# Mutating a minibinder against a Microbispora rosea sigma factor

The target is an ECF-subfamily RNA polymerase sigma-70 factor from Microbispora rosea, possibly a single domain of it. Its binding site spans several strands, neighbouring loops and a short helical stretch.

Target sequence: MIWRRADWAAATRPSRDELDLLERYVTASRNADLTALAALLREDVLQAMPPAALVYDGRAAVLDMWRPVLEGEERWGEWHCVPLAVNRQPAVANYVRRPGETSYTAVNIDVLCAEDGLITEITTFGPELLPLFGLPLSVDPAIPGRAVTGS

Starting binder, 86 residues: MEKLQERVEKLAAKRYRKMKKEFPEIDDIKNLKMLRNIVRMVGYIVAQELLKENIYDEDELYDMVDEVEEELFEELKKEKKKKKKK

In silico complex, binder last:
């Protein structure tokens, strides 16, 4: 059985550059910093949200989708983002605390593919997958030392 | 290495069929990158469910899932090729 695995293995193994990229993605996401997020995306990045047949094709489309969630009057709230590995790929579990709430509620998990220091693909799953990776559906910031870890 | 490949193949096929029933629009997807992401989601679910059994080596399981994902993706490409008329 011969598979074309060389490109997969290289893309899914966390290199130093991929870990640096993940940290920048997490920091930008926590800060809801759309400019910093934009700088991490390749022009032809694709974000898919399986199993929905919805795809955001290209950096502009991705950023247009992110903007109302992260900025302005319709922004969802404060973000808590937890880096982890999903099947040997860099990933981020995203949680949001809406105004008036005390806990962060799971929103989704982003699995990242990158090439040459830029994100080329984001695969986003709903929060129902977080327990498969040992992550809770809610995080209480009032309990120190109970940080969610993904490993 | 008894039957890991058969288990992964059966679970992947089962999960894909269930996903198609819930989201019939998957059959209309033309973008190959999007099809690969559907297959990848199936793979993530299968890998994590089998990992919870705690009887497989993690790298061996992920390698097998990668192989089955590629096989499934190639099958879906063939289906799109049959539907693609110029």
């Amino acid at each position: 059985m011969i598979w074309r695995r060389a490109d997969w293995a290289a893309a899914t193994r966390p290199s130093r550059d991929e870990l640096d990229l993940l940290e920048r993605y997490v920091t930008a996401s926590r800060n809801a910093d759309l400019t910093a997020l934009a700088a991490l995306l390749r022009e032809d990045v694709l974000q898919a949200m399986p199993p929905a047949a919805l795809v955001y094709d290209g950096r502009a489309a991705v950023l247009d989708m992110w903007r109302p969630v992260l900025e302005g009057e319709e922004r969802w709230g404060e973000w808590h983002c937890v880096p982890l590995a999903v099947n040997r790929q860099p990933a981020v579990a995203n949680y949001v605390r809406r105004p008036g709430e005390t806990s962060y509620t799971a929103v989704n998990i982003d699995v990242l593919c990158a090439e040459d220091g830029l994100i080329t693909e984001i695969t986003t799953f709903g929060p129902e997958l977080l327990p498969l990776f040992g992550l809770p559906l809610s995080v209480d910031p009032a309990i120190p030392g109970r940080a969610v870890t993904g490993s | 290495m008894e039957k890991l490949q058969e288990r992964v193949e059966k679970l992947a096929a089962k999960r894909y069929r269930k996903m198609k029933k819930e989201f019939p629009e998957i059959d209309d997807i033309k973008n190959l990158k999007m099809l690969r992401n559907i297959v990848r989601m199936v793979g993530y679910i299968v890998a994590q469910e089998l990992l919870k059994e705690n009887i497989y080596d993690e790298d061996e399981l992920y390698d097998m899932v990668d192989e089955v994902e590629e096989e499934l993706f190639e099958e879906l490409k063939k289906e799109k090729k049959k539907k693609k008329k110029k």

At the outset, the binder's third helix lies across a largely nonpolar surface that includes target Pro50, Pro51, Phe125 and Leu132, while its fourth helix faces target Arg88. Every structure and binding outcome here comes from computation, with no experimental measurement behind it. Each design mutates the current lead, the best binder so far.

1. Tyrosine in place of Glu67 is predicted to leave binding about the same. Neither side chain makes a lasting target contact from this spot on the fourth helix, which may explain the indifference. The starting binder remains the current lead.

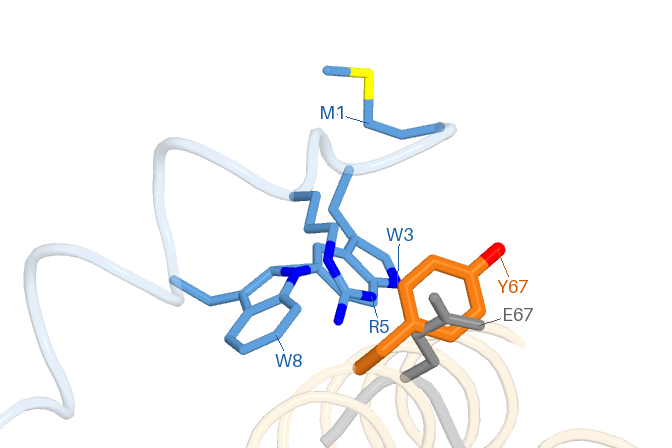
Tyrosine (orange) in place of Glu67 (gray), with target Met1, Trp3, Arg5 and Trp8 (blue). Dashes in these pictures mark polar contacts in a single prediction; the text goes by what most predictions agree on, which may be fewer bonds.

2. With phenylalanine in place of Asp63, predicted binding is essentially unchanged. This fourth-helix position trades a salt bridge to target Arg88 for packing against target Arg4, Arg5 and Trp8. Binder Asp66 also loses its bridge to Arg88, while binder Asp59 gains one to target Arg13. Gains and losses plausibly cancel, and the mutation is dropped.

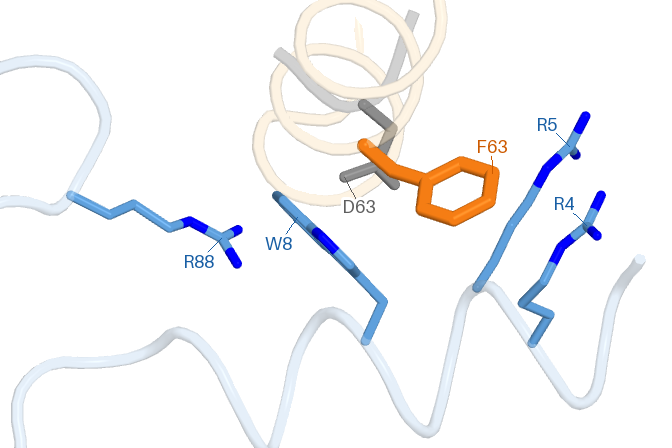
Phenylalanine in place of Asp63, with target Arg4, Arg5, Trp8 and Arg88.

3. Asparagine in place of Phe23 is predicted to improve binding. Both loop residues touch target Pro51, but the binder shifts: its Ile45 reaches target Leu129, and its Arg40 takes over from Asn37 in hydrogen bonding to target Thr123. The benefit may come from this reseating. This design becomes the current lead.

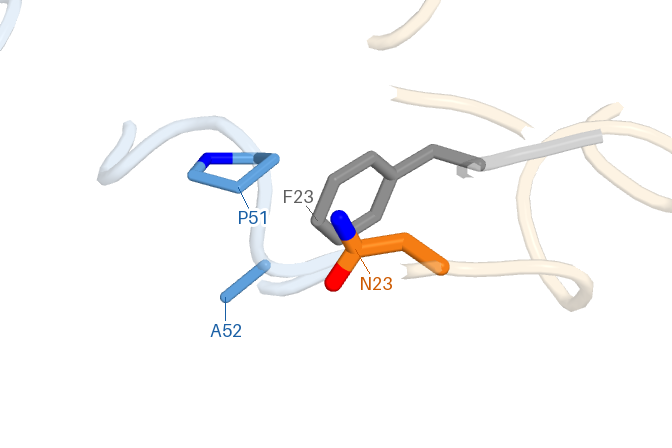
Asparagine in place of Phe23, with target Pro51 and Ala52.

4. Glutamate in place of both Asn54 and Tyr62 is predicted to impair binding severely. In the current lead, loop residue Asn54 has no stable target contact, whereas Tyr62 on the fourth helix rests against target Asn87 and Arg88. The mutant cannot be placed reliably. Losing the ring is a plausible cause, but the mutations are not tested separately, and both are discarded.

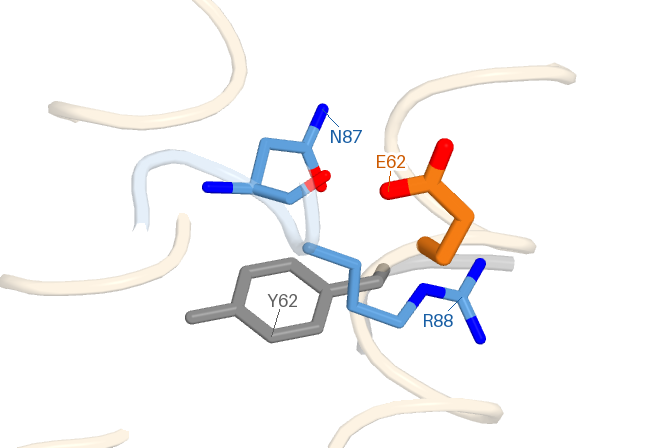
Glutamate in place of Tyr62, overlaid on the earlier pose, with target Asn87 and Arg88.

5. Putting glutamate in place of Asp59 is predicted to improve binding, and the mutation is kept. Either acid forms a salt bridge from the fourth helix to target Arg88. Glutamate's extra carbon may ease that pairing, though the contacts show no difference.

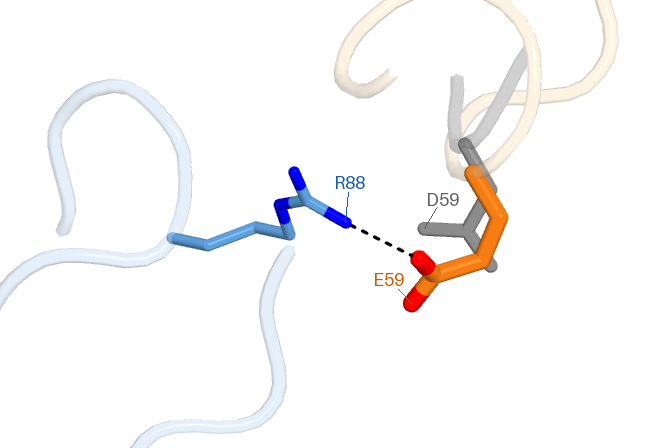
Glutamate in place of Asp59, with target Arg88.

6. Together, isoleucine in place of Met34 and tryptophan in place of Tyr62 are predicted to impair binding greatly. Position 34, on the third helix, keeps target Val55 but loses Ala53; position 62 keeps target Asn87 but loses Arg88. The binder shifts, and its Ile38 and Ile45 lose their packing. Either new shape could fit poorly, and neither is retained.

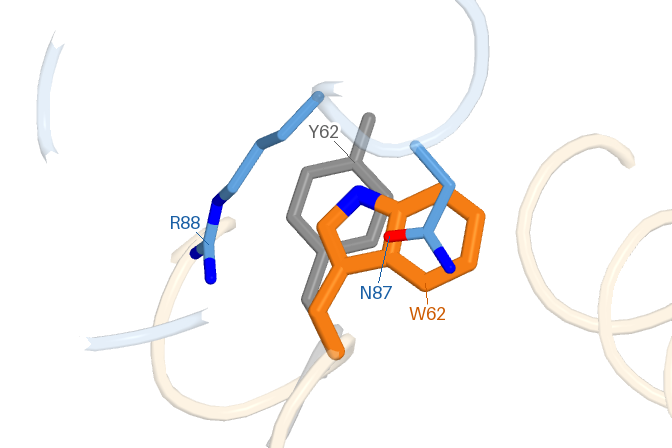
Tryptophan in place of Tyr62, with the old binder overlaid on the new pose beside target Asn87 and Arg88.

7. Valine in place of Glu49 is predicted to impair binding. The glutamate, on the third helix, only grazes target Leu132; valine makes no persistent contact, and the binder sits differently. So faint a contact hardly explains the result, though valine's low helix preference may contribute. Glu49 stays.

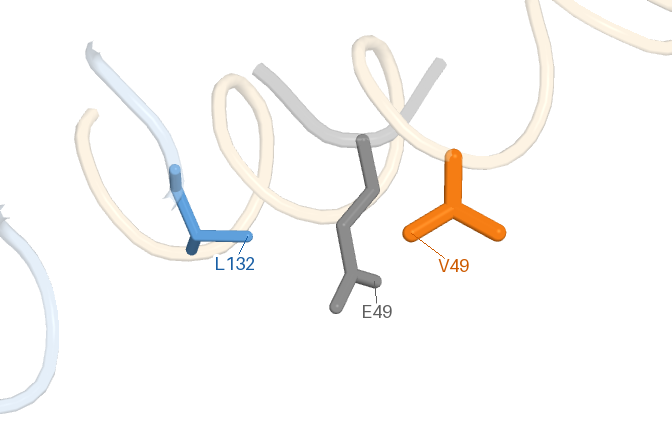
Valine in place of Glu49, with target Leu132.

8. Methionine in place of Asn37 is predicted to impair binding sharply. Asn37, on the third helix, lies against target Ala48, and the mutant has no dependable binding orientation. This particular lead may not accommodate the longer side chain, and it stands unchanged.

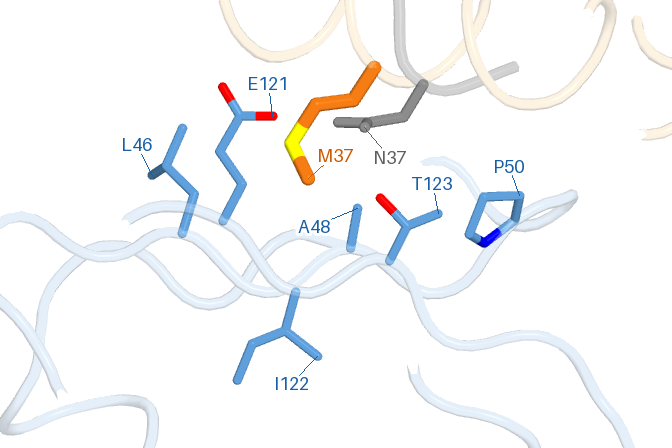
Methionine in place of Asn37, with target Leu46, Ala48, Pro50, Glu121, Ile122 and Thr123.

9. A large impairment of binding is predicted for methionine in place of Gln48. Both side chains reach from the third helix to target Leu132 and Phe133, but only glutamine hydrogen bonds to the Leu132 backbone. Binder Ile45 also loses contact with Leu132. The amide probably provides an anchor that packing cannot replace, and Gln48 is retained.

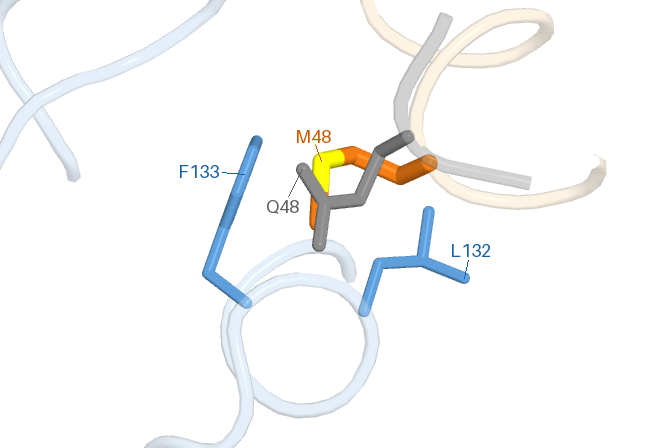
Methionine in place of Gln48, with target Leu132 and Phe133.

10. Tyrosine in place of Met41, combined with phenylalanine in place of Tyr62, is predicted to improve binding. On the third helix, Tyr41 preserves contacts with target Pro50, Pro51 and Phe125 and adds Leu129. Phe62 still meets target Asn87 and Arg88, and binder Glu49 now settles against target Leu132, although binder Tyr44 and Ile45 give up some packing. Aromatic rings often pack well against prolines, but neither mutation can take sole credit. Both enter the current lead.

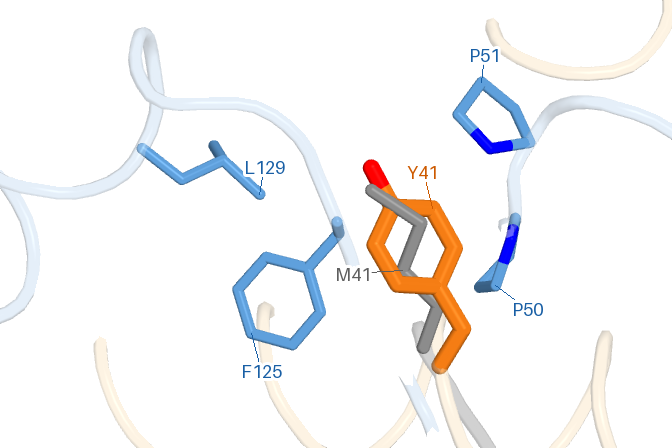
Tyrosine in place of Met41, with target Pro50, Pro51, Phe125 and Leu129.

11. Lysine in place of Tyr44 is predicted to impair binding heavily. Like tyrosine, it extends from the third helix to target Val86, Asn87 and Val111 and hydrogen bonds to Gln89. With such similar partners, the likely problem is chemistry: a flexible, charged chain replaces a broad ring on a partly nonpolar surface. Tyr44 stays.

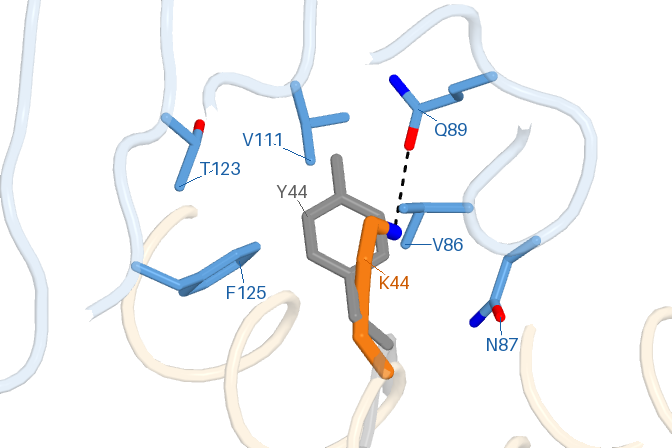
Lysine in place of Tyr44, with target Val86, Asn87, Gln89, Val111, Thr123 and Phe125.

12. With proline in place of Asp63, binding is predicted to be severely impaired. Aspartate pairs with target Arg88, while the mutant finds no convincing placement and is dropped. Since phenylalanine gave up that bridge without a net penalty, distortion of the fourth helix by proline is the likelier cause.

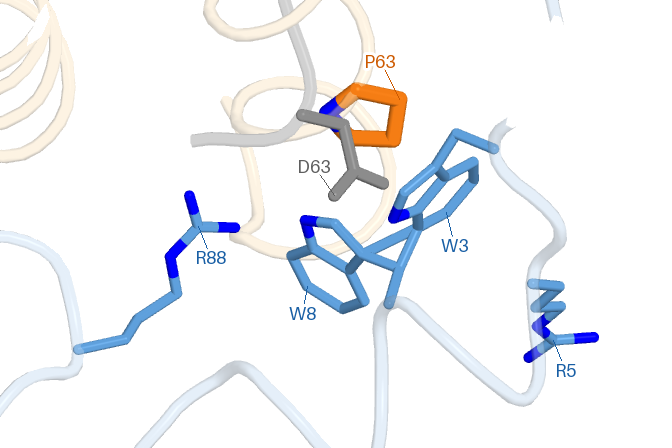
Proline in place of Asp63, with target Trp3, Arg5, Trp8 and Arg88.

13. Tyrosine in place of Glu59 is predicted to impair binding greatly. In the current lead, glutamate forms salt bridges with target Arg13 and Arg88; tyrosine holds no lasting contact. Negative charge appears valuable here, and Glu59 remains.

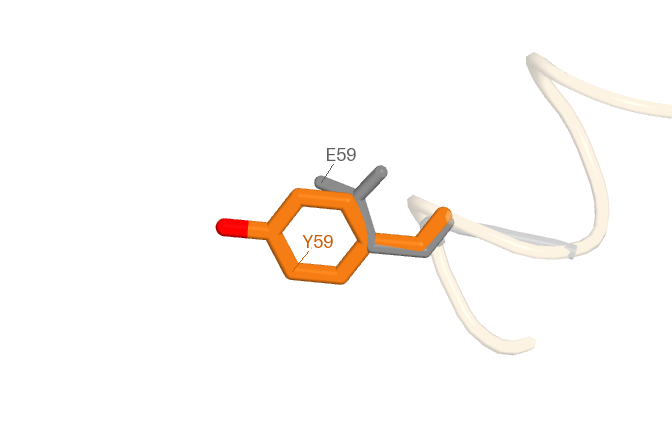
Tyrosine in place of Glu59, with the old binder overlaid on the new pose and no target residue near enough to draw.

14. Phenylalanine in place of Ile26 is predicted to impair binding. Isoleucine, on the second helix, just brushes target Pro51. The ring instead meets target Ala53, which binder Ile29 no longer touches, suggesting that it displaces a useful neighbour. The mutation is set aside.

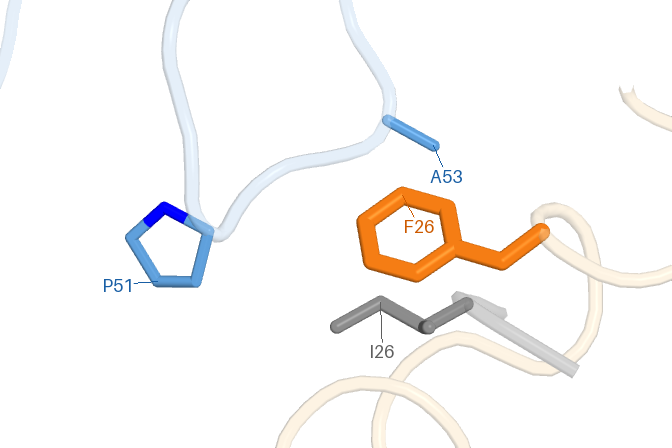
Phenylalanine in place of Ile26, with target Pro51 and Ala53.

15. For valine in place of Ile45, the prediction is strongly impaired binding. This third-helix position still touches target Leu129, but binder Glu49 loses target Leu132, and binder Tyr44 swaps packing against target Gln89 for Phe125. The shorter side chain may alter how the helix rests. Ile45 is kept.

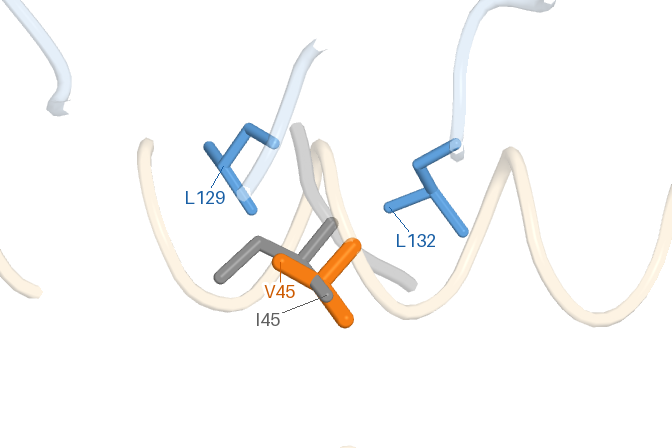
Valine in place of Ile45, with target Leu129 and Leu132.

16. Methionine in place of Asn37, applied to the current lead, is predicted to improve binding and is adopted. Asparagine here touches target Ala48 and hydrogen bonds to Glu121 and Thr123. Methionine forgoes those bonds and lies against target Leu46, Ala48 and Glu121, while binder Met34 gains target Leu54. Only Tyr41 and Phe62 distinguish this binder from design 8, so one or both apparently let methionine fit.

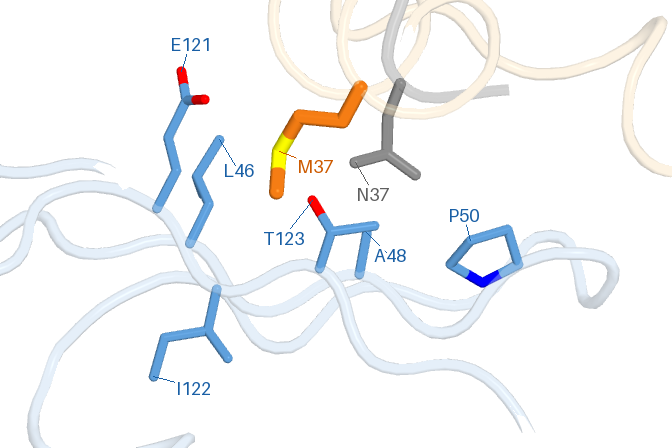
Methionine in place of Asn37, with target Leu46, Ala48, Pro50, Glu121, Ile122 and Thr123.

Design 16 is the best overall, with predicted binding far better than at the start. It carries Asn23, Met37, Tyr41, Glu59 and Phe62.

Final sequence: MEKLQERVEKLAAKRYRKMKKENPEIDDIKNLKMLRMIVRYVGYIVAQELLKENIYDEEELFDMVDEVEEELFEELKKEKKKKKKK

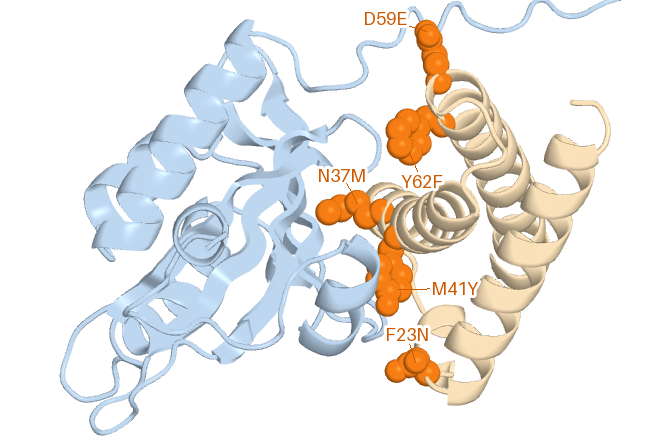
The final complex, with the target pale blue, the binder pale orange and the mutated side chains as orange spheres.

The predictions favor a binder whose third helix carries most of the interface: Tyr41 over target Pro50, Pro51 and Phe125, Tyr44 against target Val86 and Val111, Ile45 on target Leu129, and Gln48 bonded to the backbone of target Leu132. Methionine at binder position 37 suits the strand surface around target Leu46 and Ala48, but is favored only in the design that also has Tyr41 and Phe62.

Around target Arg88, they favor phenylalanine or tyrosine at binder position 62, with acidic neighbours. Glutamate is preferred at position 59, although its salt bridges do not persist in the final model. Beside target Pro51, asparagine is preferred to phenylalanine at binder position 23.

They disfavor proline at binder position 63, lysine at 44, methionine at 48, valine at 45 or 49, and the aromatic rings tried at 26 and 59. Even a side chain that keeps most of its target neighbours can impair predicted binding when its charge, length or hydrogen bonding changes.